# Mutating a minibinder against a bacterial cytidine deaminase

Target, a bacterial cytidine deaminase: MDDRMLIEQAEKAREAAYAPYSQYAVGAAVLTSGGKIFTGCNIENASYPAGCCAERTAIFKAVSEGERKICRLALVAAPVQEALPSAAYPVPCGICLQVLSEFAAPELRVLLARDRDDYRDCSLQELLPCRFTAQHLAD

Starting binder: GRVRVLRKILELMEKTAKLAEENKDDPIKNQAYLSNIENLGWNFLEYVMKFYGPNSEFYKEILPYVYGHPSLGDIEELMKIFEKYKNQ

A model of the two together, with the target as the first chain:
Amino acid sequence: MDDRMLIEQAEKAREAAYAPYSQYAVGAAVLTSGGKIFTGCNIENASYPAGCCAERTAIFKAVSEGERKICRLALVAAPVQEALPSAAYPVPCGICLQVLSEFAAPELRVLLARDRDDYRDCSLQELLPCRFTAQHLAD
Amino acid sequence: GRVRVLRKILELMEKTAKLAEENKDDPIKNQAYLSNIENLGWNFLEYVMKFYGPNSEFYKEILPYVYGHPSLGDIEELMKIFEKYKNQ
């Protein structure tokens, strides 16, 4: 599975976004170490804590199917009425980065895409250099 | 124990905030780091509530400094409050 194809899955997933409050549509696709792809879009709620970002939607689908290691995540985002490419590279929020870090394979790459033809390839360390982990809970 | 966990979260917040300032001209890194500080702030709040309770003075005093993405100044205040209450 090449990076462009994974970004295309994220672009397709964005089309299903439920974003009546922000008007900002996000799509995500994860590739697991088992070779499976799971997609998600943002699903907003009038009570913000009840909403779910595209990244978490995709990750939780993968985990609930028994996939525990993610080796790629592709992300696209733009206002609902605007076509890609987006004006800027999308960036996962801290909650989504922390969730991703829980299931990250050692080889994980994060693809921050304006569209399938223009994206940045980042390590998790570049995006989350000071992660909170289970080791910090152990004594 | 609880003191070690809280101290570590504050250290991660401070380090991330310094990295955000050092990378303020990199829009990807800066945005990621500021949102990470926000997540760490929520994490700190949740652990203070868990360890000391929602009616504790510790919990009440940190509230103004944990919302949004705390600045280095806000994190400094959180550290002072932590030192004041950590052994109660």
């Amino acid at each position: 599975m090449d990076d462009r194809m994974l970004i295309e899955q994220a672009e397709k997933a964005r089309e299903a976004a439920y974003a009546p409050y922000s008007q900002y549509a996000v799509g995500a696709a994860v590739l697991t170490s088992g070779g499976k792809i799971f997609t998600g879009c943002n699903i907003e709620n009038a009570s913000y804590p009840a909403g779910c970002c595209a990244e978490r939607t995709a990750i939780f689908k993968a985990v609930s199917e028994g996939e525990r290691k993610i080796c790629r995540l592709a992300l696209v985002a733009a206002p609902v009425q605007e076509a890609l490419p987006s004006a800027a590279y999308p960036v996962p929020c801290g909650i989504c980065l922390q969730v991703l870090s829980e299931f990250a394979a050692p080889e994980l790459r994060v693809l921050l895409a304006r569209d399938r033809d223009d994206y940045r390839d980042c390590s998790l360390q570049e995006l989350l250099p000071c992660r909170f982990t289970a080791q910090h809970l152990a004594d | 124990g609880r003191v070690r966990v809280l101290r570590k979260i504050l250290e991660l917040m401070e380090k991330t905030a310094k990295l955000a300032e050092e990378n303020k001209d990199d829009p990807i890194k800066n945005q990621a780091y500021l949102s990470n500080i926000e997540n760490l702030g929520w994490n700190f709040l949740e652990y203070v509530m868990k360890f000391y309770g929602p009616n504790s003075e510790f919990y009440k005093e940190i509230l103004p400094y944990v919302y949004g993405h705390p600045s280095l100044g806000d994190i400094e205040e959180l550290m002072k409050i932590f030192e004041k209450y950590k052994n109660q």

Each effect reported here rests on how a model rates a predicted interface, so structures and outcomes alike are computed, not measured.

## Round 1: Arg4Lys/Ala32Leu/Tyr33Phe

Against the starting binder, our first reference, Arg4Lys/Ala32Leu/Tyr33Phe has a strongly negative predicted effect. In the reference, Arg4 on binder helix 1 hydrogen-bonds to the target's Ala138 backbone and forms a salt bridge with Asp139. On helix 2, Ala32 rests against target Leu127, while Tyr33 lies over Leu127 and Pro129 and hydrogen-bonds to the Glu126 backbone.

The variant has no reliable placement on the target. Leucine may be too bulky for alanine's space, but the three mutations cannot be separated, and none is kept.

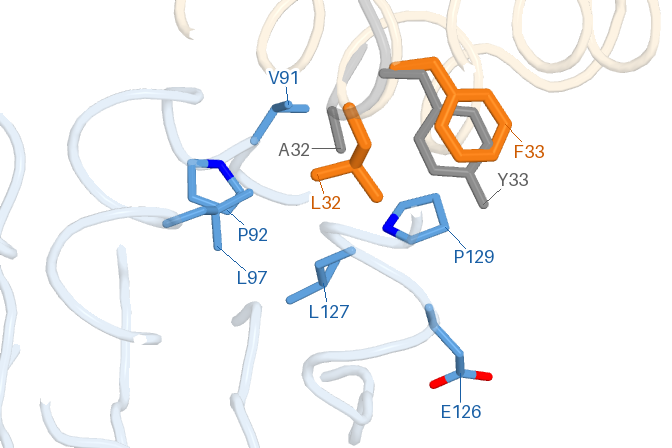
Ala32Leu and Tyr33Phe near target Glu126, Leu127 and Pro129, with old side chains in gray, new ones in orange and target residues in blue. Here and below, any dashes link polar atoms that lie close in one sampled model; the text follows the consensus of the predictions, so the two can differ.

## Round 2: Asn39Met

With Asn39Met, predicted binding is essentially unchanged. Asn39, on binder helix 2, sits against Gly94 and Ile95 of a target helix. The longer, less polar methionine keeps both contacts and reaches Gln98, while the binder's Gly1 loses its backbone hydrogen bond to target Asp139. The site seems to have room for a longer side chain, but with no net gain the reference stays.

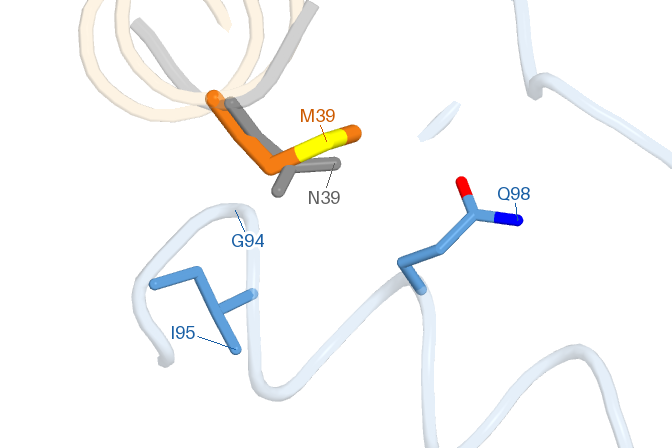
Asn39Met beside target Gly94, Ile95 and Gln98.

## Round 3: Thr16Ala/Tyr33Thr/Tyr47Trp

Thr16Ala/Tyr33Thr/Tyr47Trp is expected to hurt binding badly. Thr16, on binder helix 1, only grazes target Cys130. The two helix 2 tyrosines do more: Tyr33 covers target Leu127 and Pro129, and Tyr47 meets Phe132 and Leu137. The model cannot place this variant with confidence. Threonine is probably too short to replace a ring at 33, and tryptophan could crowd position 47. All three mutations are discarded.

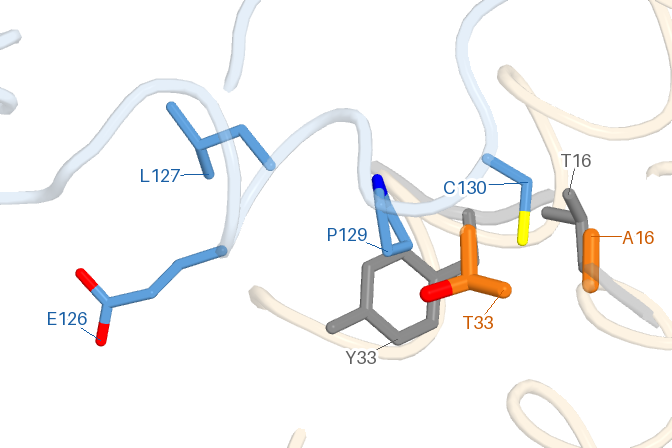
Tyr33Thr and Thr16Ala with target Glu126, Leu127, Pro129 and Cys130.

## Round 4: Leu12Phe

Leu12Phe improves predicted binding. From binder helix 1, leucine touches Cys130 and Phe132 in a target loop. Phenylalanine holds on to both and adds Arg131 and His136. Its broad, flat ring plausibly covers this partly aromatic surface more completely than a branched aliphatic chain does. The gain comes even though the binder's Tyr47 loses its packing against target Phe132 and Leu137. This variant becomes the reference.

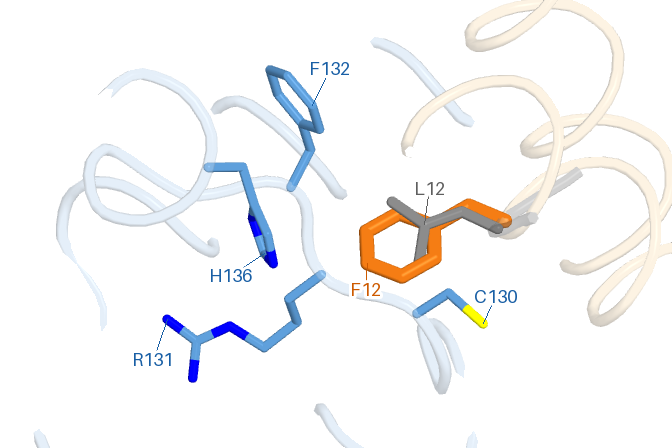
Leu12Phe among target Cys130, Arg131, Phe132 and His136.

## Round 5: Arg4Ile/Lys29Glu/Ala32Gln

For Arg4Ile/Lys29Glu/Ala32Gln, predicted binding is sharply reduced. In the current reference, binder Arg4 only brushes target Asp139, and Lys29 on helix 2 only brushes Glu126. Ala32 still sits against target Leu127.

No trustworthy complex emerges. The mutations remove two positive charges near acidic target residues, add a negative one, and put a larger polar group against a leucine. Any of these could contribute, and the reference stands.

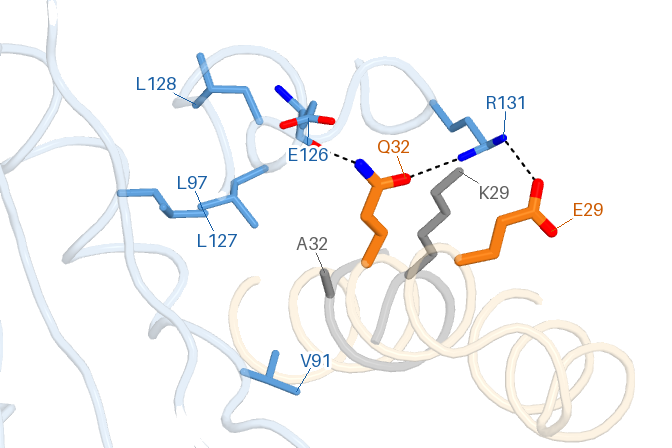
Ala32Gln and Lys29Glu near target Val91, Glu126 and Leu127.

## Round 6: Ala32Arg/Asn36Asp/Asn39Leu

The predicted effect of Ala32Arg/Asn36Asp/Asn39Leu is strongly negative. These positions run along one face of binder helix 2, with Ala32 on target Leu127 and Asn39 on Gly94 and Ile95. Between them, Asn36 touches target Leu128 and hydrogen-bonds to the Leu127 backbone.

The variant's position on the target is uncertain. Two new charges beside leucines may be costly to bury, and aspartate lacks asparagine's hydrogen-bond donor. The set is dropped.

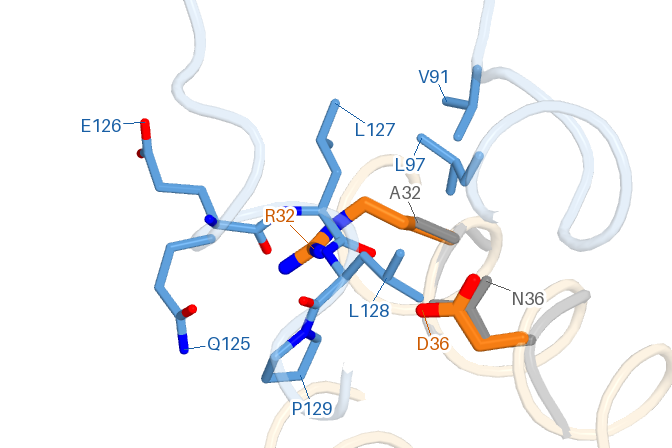
Asn36Asp and Ala32Arg, laid onto the earlier design's pose, near target Leu97, Leu127 and Leu128.

## Round 7: Tyr33Phe

Tyr33Phe leaves predicted binding about where it was. Removing the hydroxyl from this helix 2 residue costs the hydrogen bond to the target's Glu126 backbone, but the ring still lies across Leu127 and Pro129. Ring packing therefore seems to matter more than the bond. This also suggests that the loss in round 1 involves the other mutations made there. The reference keeps Tyr33.

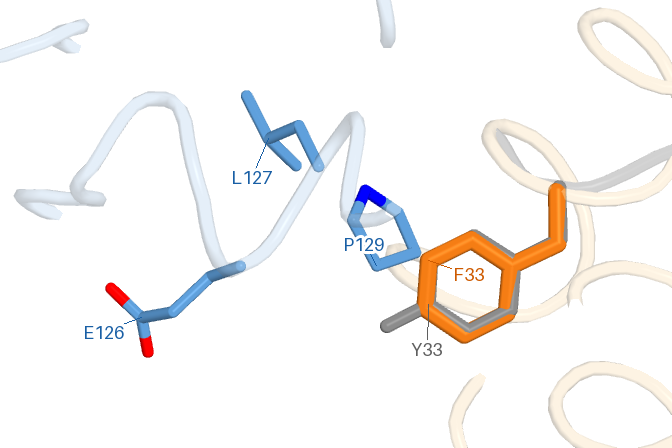
Tyr33Phe against target Glu126, Leu127 and Pro129.

## Round 8: Lys15Glu/Asn36Lys/Leu45Gly

Lys15Glu/Asn36Lys/Leu45Gly greatly reduces predicted binding. Binder Lys15, on helix 1, leans on target Cys130, and Asn36 lies against Leu127 and Leu128. Leu45 has no lasting contact with the target, but glycine there could destabilize helix 2. A long, charged lysine may also fit poorly at 36. Without a dependable model of the complex these remain guesses, and nothing is carried forward.

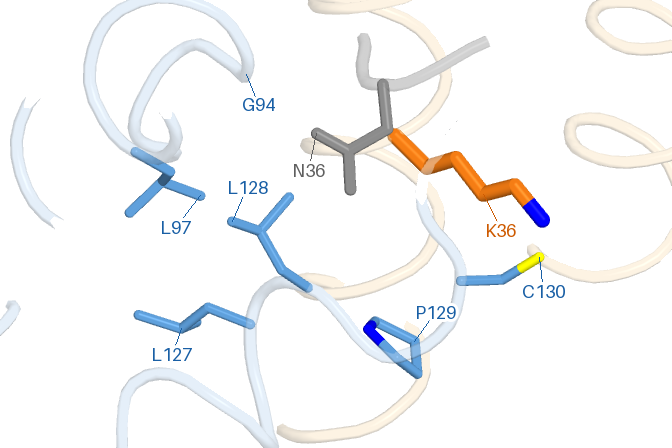
Asn36Lys near target Gly94, Leu97, Leu127 and Leu128.

## Round 9: Gly1Leu/Tyr33Val/Tyr47Asn

A large loss of binding is predicted for Gly1Leu/Tyr33Val/Tyr47Asn. In the reference, Gly1 at the binder's tip makes only slight contact with target Asp139, as does Tyr47 with Leu137. That leaves Tyr33 as the leading suspect, since valine is unlikely to span target Leu127 and Pro129 as a ring does. As in round 3, a small residue at 33 comes with other mutations and no convincing binding geometry. The reference is retained.

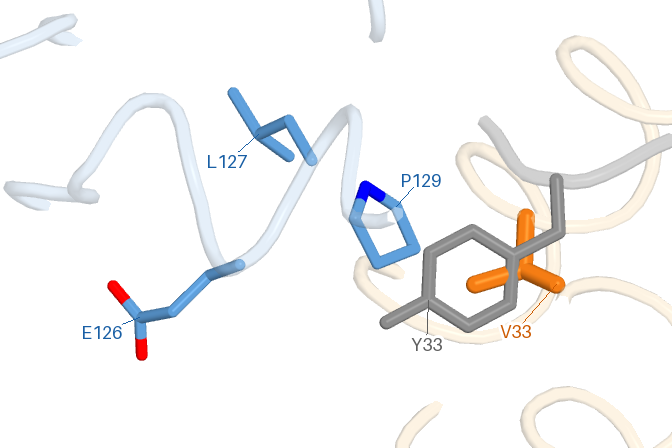
Tyr33Val beside target Glu126, Leu127 and Pro129.

## Round 10: Phe12Lys

Phe12Lys is expected to hurt binding severely. The binder's ring at 12 contacts target Cys130, Arg131, Phe132 and His136, whereas the lysine variant cannot be placed reliably at all. This time a single mutation accounts for the loss. A flexible, positively charged chain probably suits neither the nonpolar part of this patch nor the neighboring arginine. Phe12 stays.

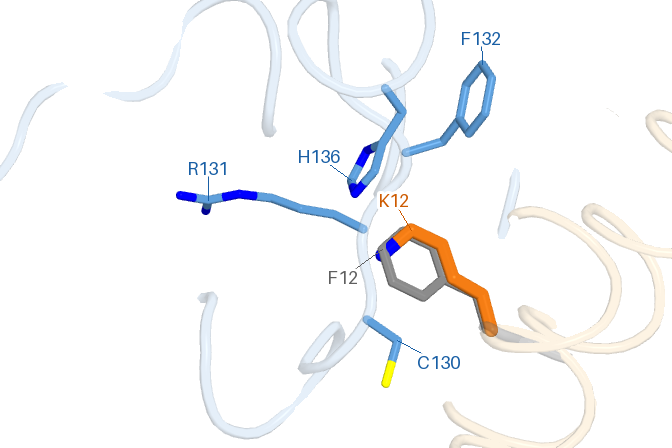
Phe12Lys with target Cys130, Arg131, Phe132 and His136.

## Round 11: Ile9Val/Phe12Tyr/Tyr33Phe

With Ile9Val/Phe12Tyr/Tyr33Phe, predicted binding is reduced. On binder helix 1, the smaller Val9 still touches target Phe132. Tyr12 keeps Cys130, Phe132 and His136 and gains a hydrogen bond to His136, but loses Arg131. Phe33 again gives up the bond to the target's Glu126 backbone, and binder Val5 no longer packs against Leu137.

Since Tyr33Phe alone is neutral, looser packing along helix 1 is the likelier cause. A new hydrogen bond does not guarantee a gain, and the reference holds.

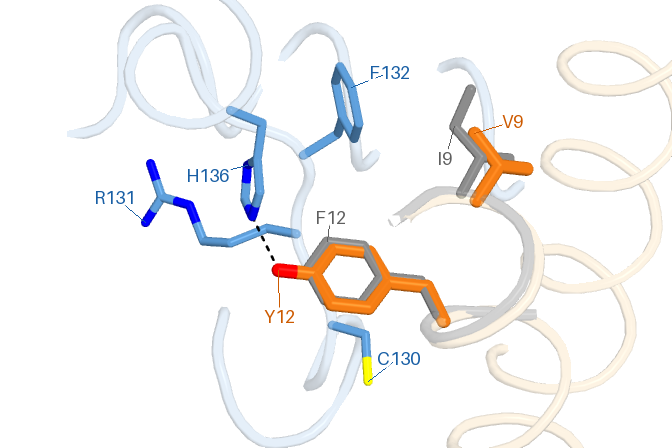
Phe12Tyr and Ile9Val near target Cys130, Arg131, Phe132 and His136.

## Round 12: Gln31Tyr/Asn36Ser/Tyr47Phe

Gln31Tyr/Asn36Ser/Tyr47Phe has a positive predicted effect. All three positions are on binder helix 2. Tyr31 meets target Val91, as glutamine did, but offers it a broader nonpolar face. Ser36 gives up asparagine's hydrogen bond to the target's Leu127 backbone and only lightly touches Gly94, Leu97, Leu127 and Leu128. Phe47 settles against target Phe132 and Leu137, where tyrosine had only been skimming Leu137.

Better hydrophobic packing, perhaps with less crowding at 36, could explain the gain, though no single mutation can be credited. All three enter the reference.

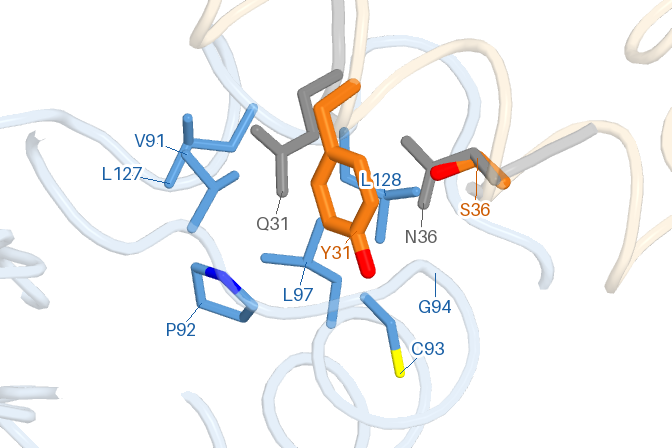
Asn36Ser and Gln31Tyr near target Val91, Gly94, Leu97, Leu127 and Leu128.

## Round 13: Ile9Leu/Ile37Val/Asn39Glu

Ile9Leu/Ile37Val/Asn39Glu is expected to help binding. Binder Leu9 touches target Phe132 just as isoleucine did, and position 37 on helix 2 has no persistent target contact before or after. Glu39 keeps target Gly94 and Ile95 and extends to Gln98, whose amide is a reasonable neighbor for a carboxylate.

Methionine also reaches Gln98 in round 2 without a gain, so that contact alone does not explain the result. Leucine's greater helix propensity might contribute too. The triple mutant is the new reference.

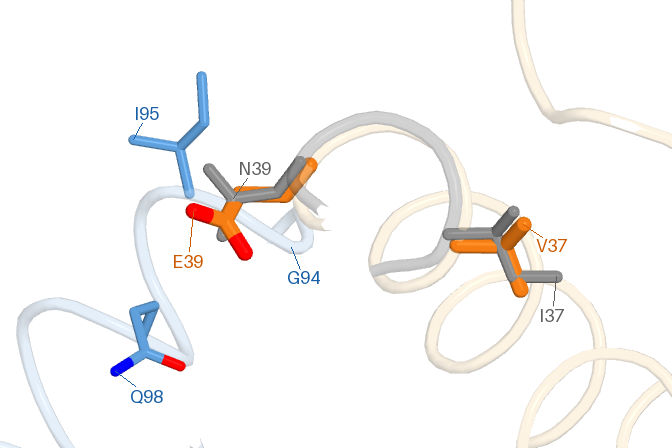
Asn39Glu and Ile37Val with target Gly94, Ile95 and Gln98.

## Round 14: Lys18Arg

Lys18Arg has a neutral predicted effect. Neither side chain makes sustained contact with the target from this spot on binder helix 1. The swap preserves the positive charge, so there is little reason for the interface to respond. The reference keeps Lys18.

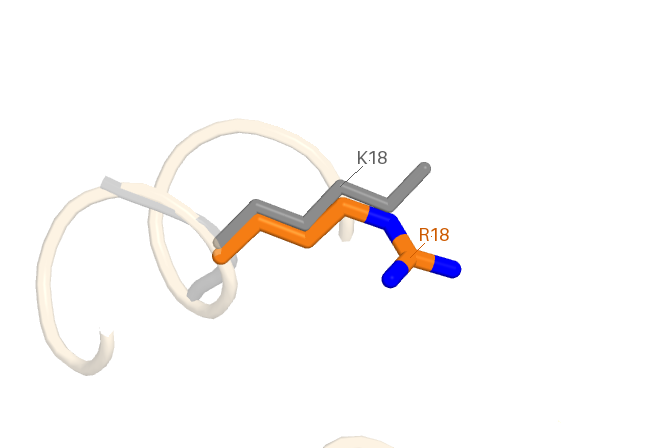
Lys18Arg, with no target residue close enough to be drawn.

## Round 15: Phe12Gln

Under Phe12Gln, predicted binding falls steeply. The binder's glutamine still touches target Cys130 and forms a hydrogen bond to the Arg131 backbone, but the ring's packing against Arg131, Phe132 and His136 is gone. Glutamine is uncharged, so together with round 10 this suggests that losing nonpolar surface here is costly even when no charge is introduced. Phe12 remains in the reference.

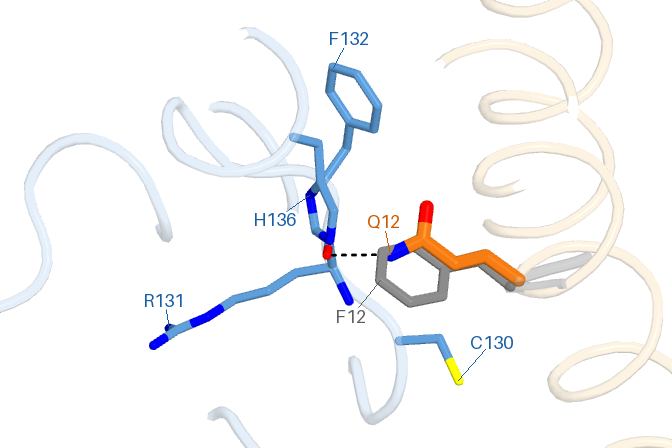
Phe12Gln facing target Cys130, Arg131, Phe132 and His136.

## Round 16: Val5Tyr/Ser35Leu/Phe47Tyr

The predicted effect of Val5Tyr/Ser35Leu/Phe47Tyr is heavily negative. Binder Val5, on helix 1, lightly touches target Phe132 and His136, and Phe47 lies against Phe132 and Leu137. Ser35, on helix 2, nestles against target Cys93 and hydrogen-bonds to the Gly94 backbone.

The model finds no credible arrangement for the variant. Leucine cannot make serine's side-chain bond and may be too large so near the target's backbone, but both new tyrosines add bulk as well. None of the mutations is adopted.

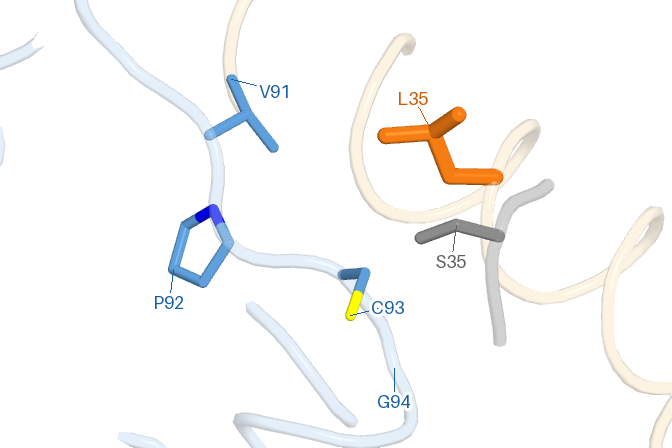
Ser35Leu beside target Val91, Pro92, Cys93 and Gly94.

## Round 17: Tyr33Trp

Tyr33Trp lowers predicted binding by a wide margin. Like tyrosine, the binder's tryptophan lies on target Leu127 and Pro129 and hydrogen-bonds to the Glu126 backbone, so the contacts do not explain the loss. The larger double ring may fit less comfortably than the single ring of tyrosine or phenylalanine. Tyr33 is kept.

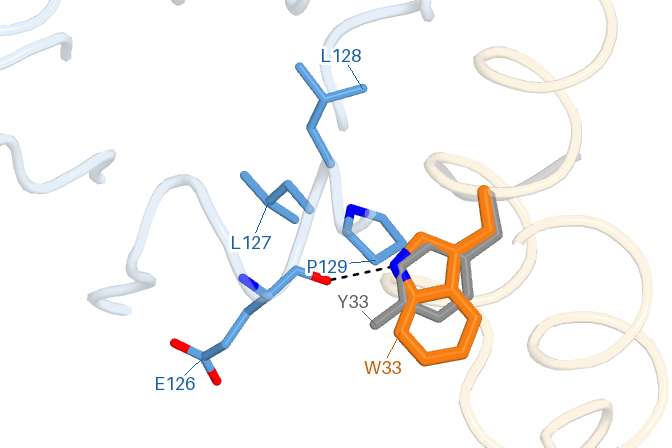
Tyr33Trp against target Glu126, Leu127, Leu128 and Pro129.

## Round 18: Arg4Ala

After Arg4Ala, predicted binding is largely unchanged. In this reference, binder Arg4 hydrogen-bonds to the target's Ala138 backbone, while alanine makes no stable contact. A bond at the edge of the interface probably competes with water and adds little. The reference stays as it is.

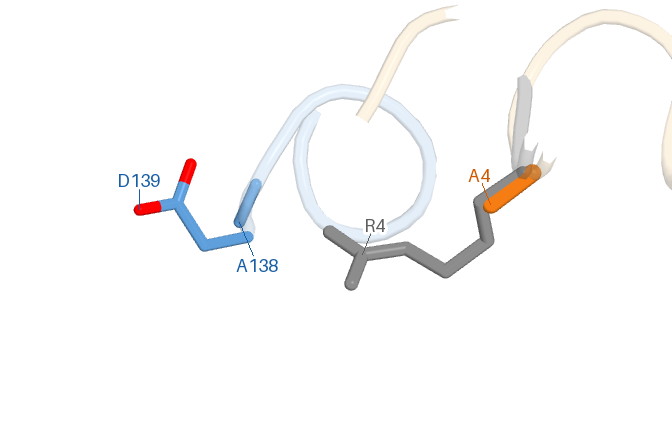
Arg4Ala near target Ala138 and Asp139.

## The final design

The best design is the reference from round 13, whose predicted binding is far better than the starting binder's and whose interface is modelled with confidence. It carries Ile9Leu/Leu12Phe/Gln31Tyr/Asn36Ser/Ile37Val/Asn39Glu/Tyr47Phe.

Final binder: GRVRVLRKLLEFMEKTAKLAEENKDDPIKNYAYLSSVEELGWNFLEFVMKFYGPNSEFYKEILPYVYGHPSLGDIEELMKIFEKYKNQ

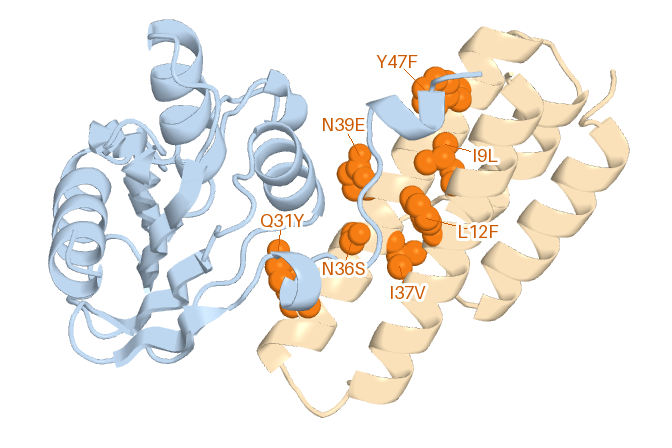
The whole final complex, with the target in pale blue, the binder in pale orange and side chains that differ from the start as orange spheres.

## What this target wants from a binder

The predictions favor nonpolar coverage of the target from Leu127 to Leu137. The clearest preference is for phenylalanine at binder position 12, against target Cys130, Arg131, Phe132 and His136. Position 33 takes tyrosine or phenylalanine over target Leu127 and Pro129. Binder Leu9 and Phe47 add to the packing on Phe132, while Lys8, Lys15 and Leu19 meet target His136, Cys130 and Pro129, respectively.

Along helix 2, the favored design has small residues at 32, 35 and 36, near target Leu127 and Gly94. Larger ones flank them: Tyr31 on target Val91 and Cys93, and Glu39 on Gly94, Ile95 and Gln98. These preferences come from combined mutations and are less certain. Binder Ile28, never mutated, contacts target Tyr89, Val91, Leu112 and Arg120.

The predictions argue against lysine or glutamine at 12 and tryptophan at 33. More tentatively, they disfavor small residues at 33, added bulk at 32 or 35, and charge at 36. The hydrogen bonds from binder Arg4 and Tyr33 can each be lost at little predicted cost, so well-fitted packing appears to count for more here than extra polar contacts.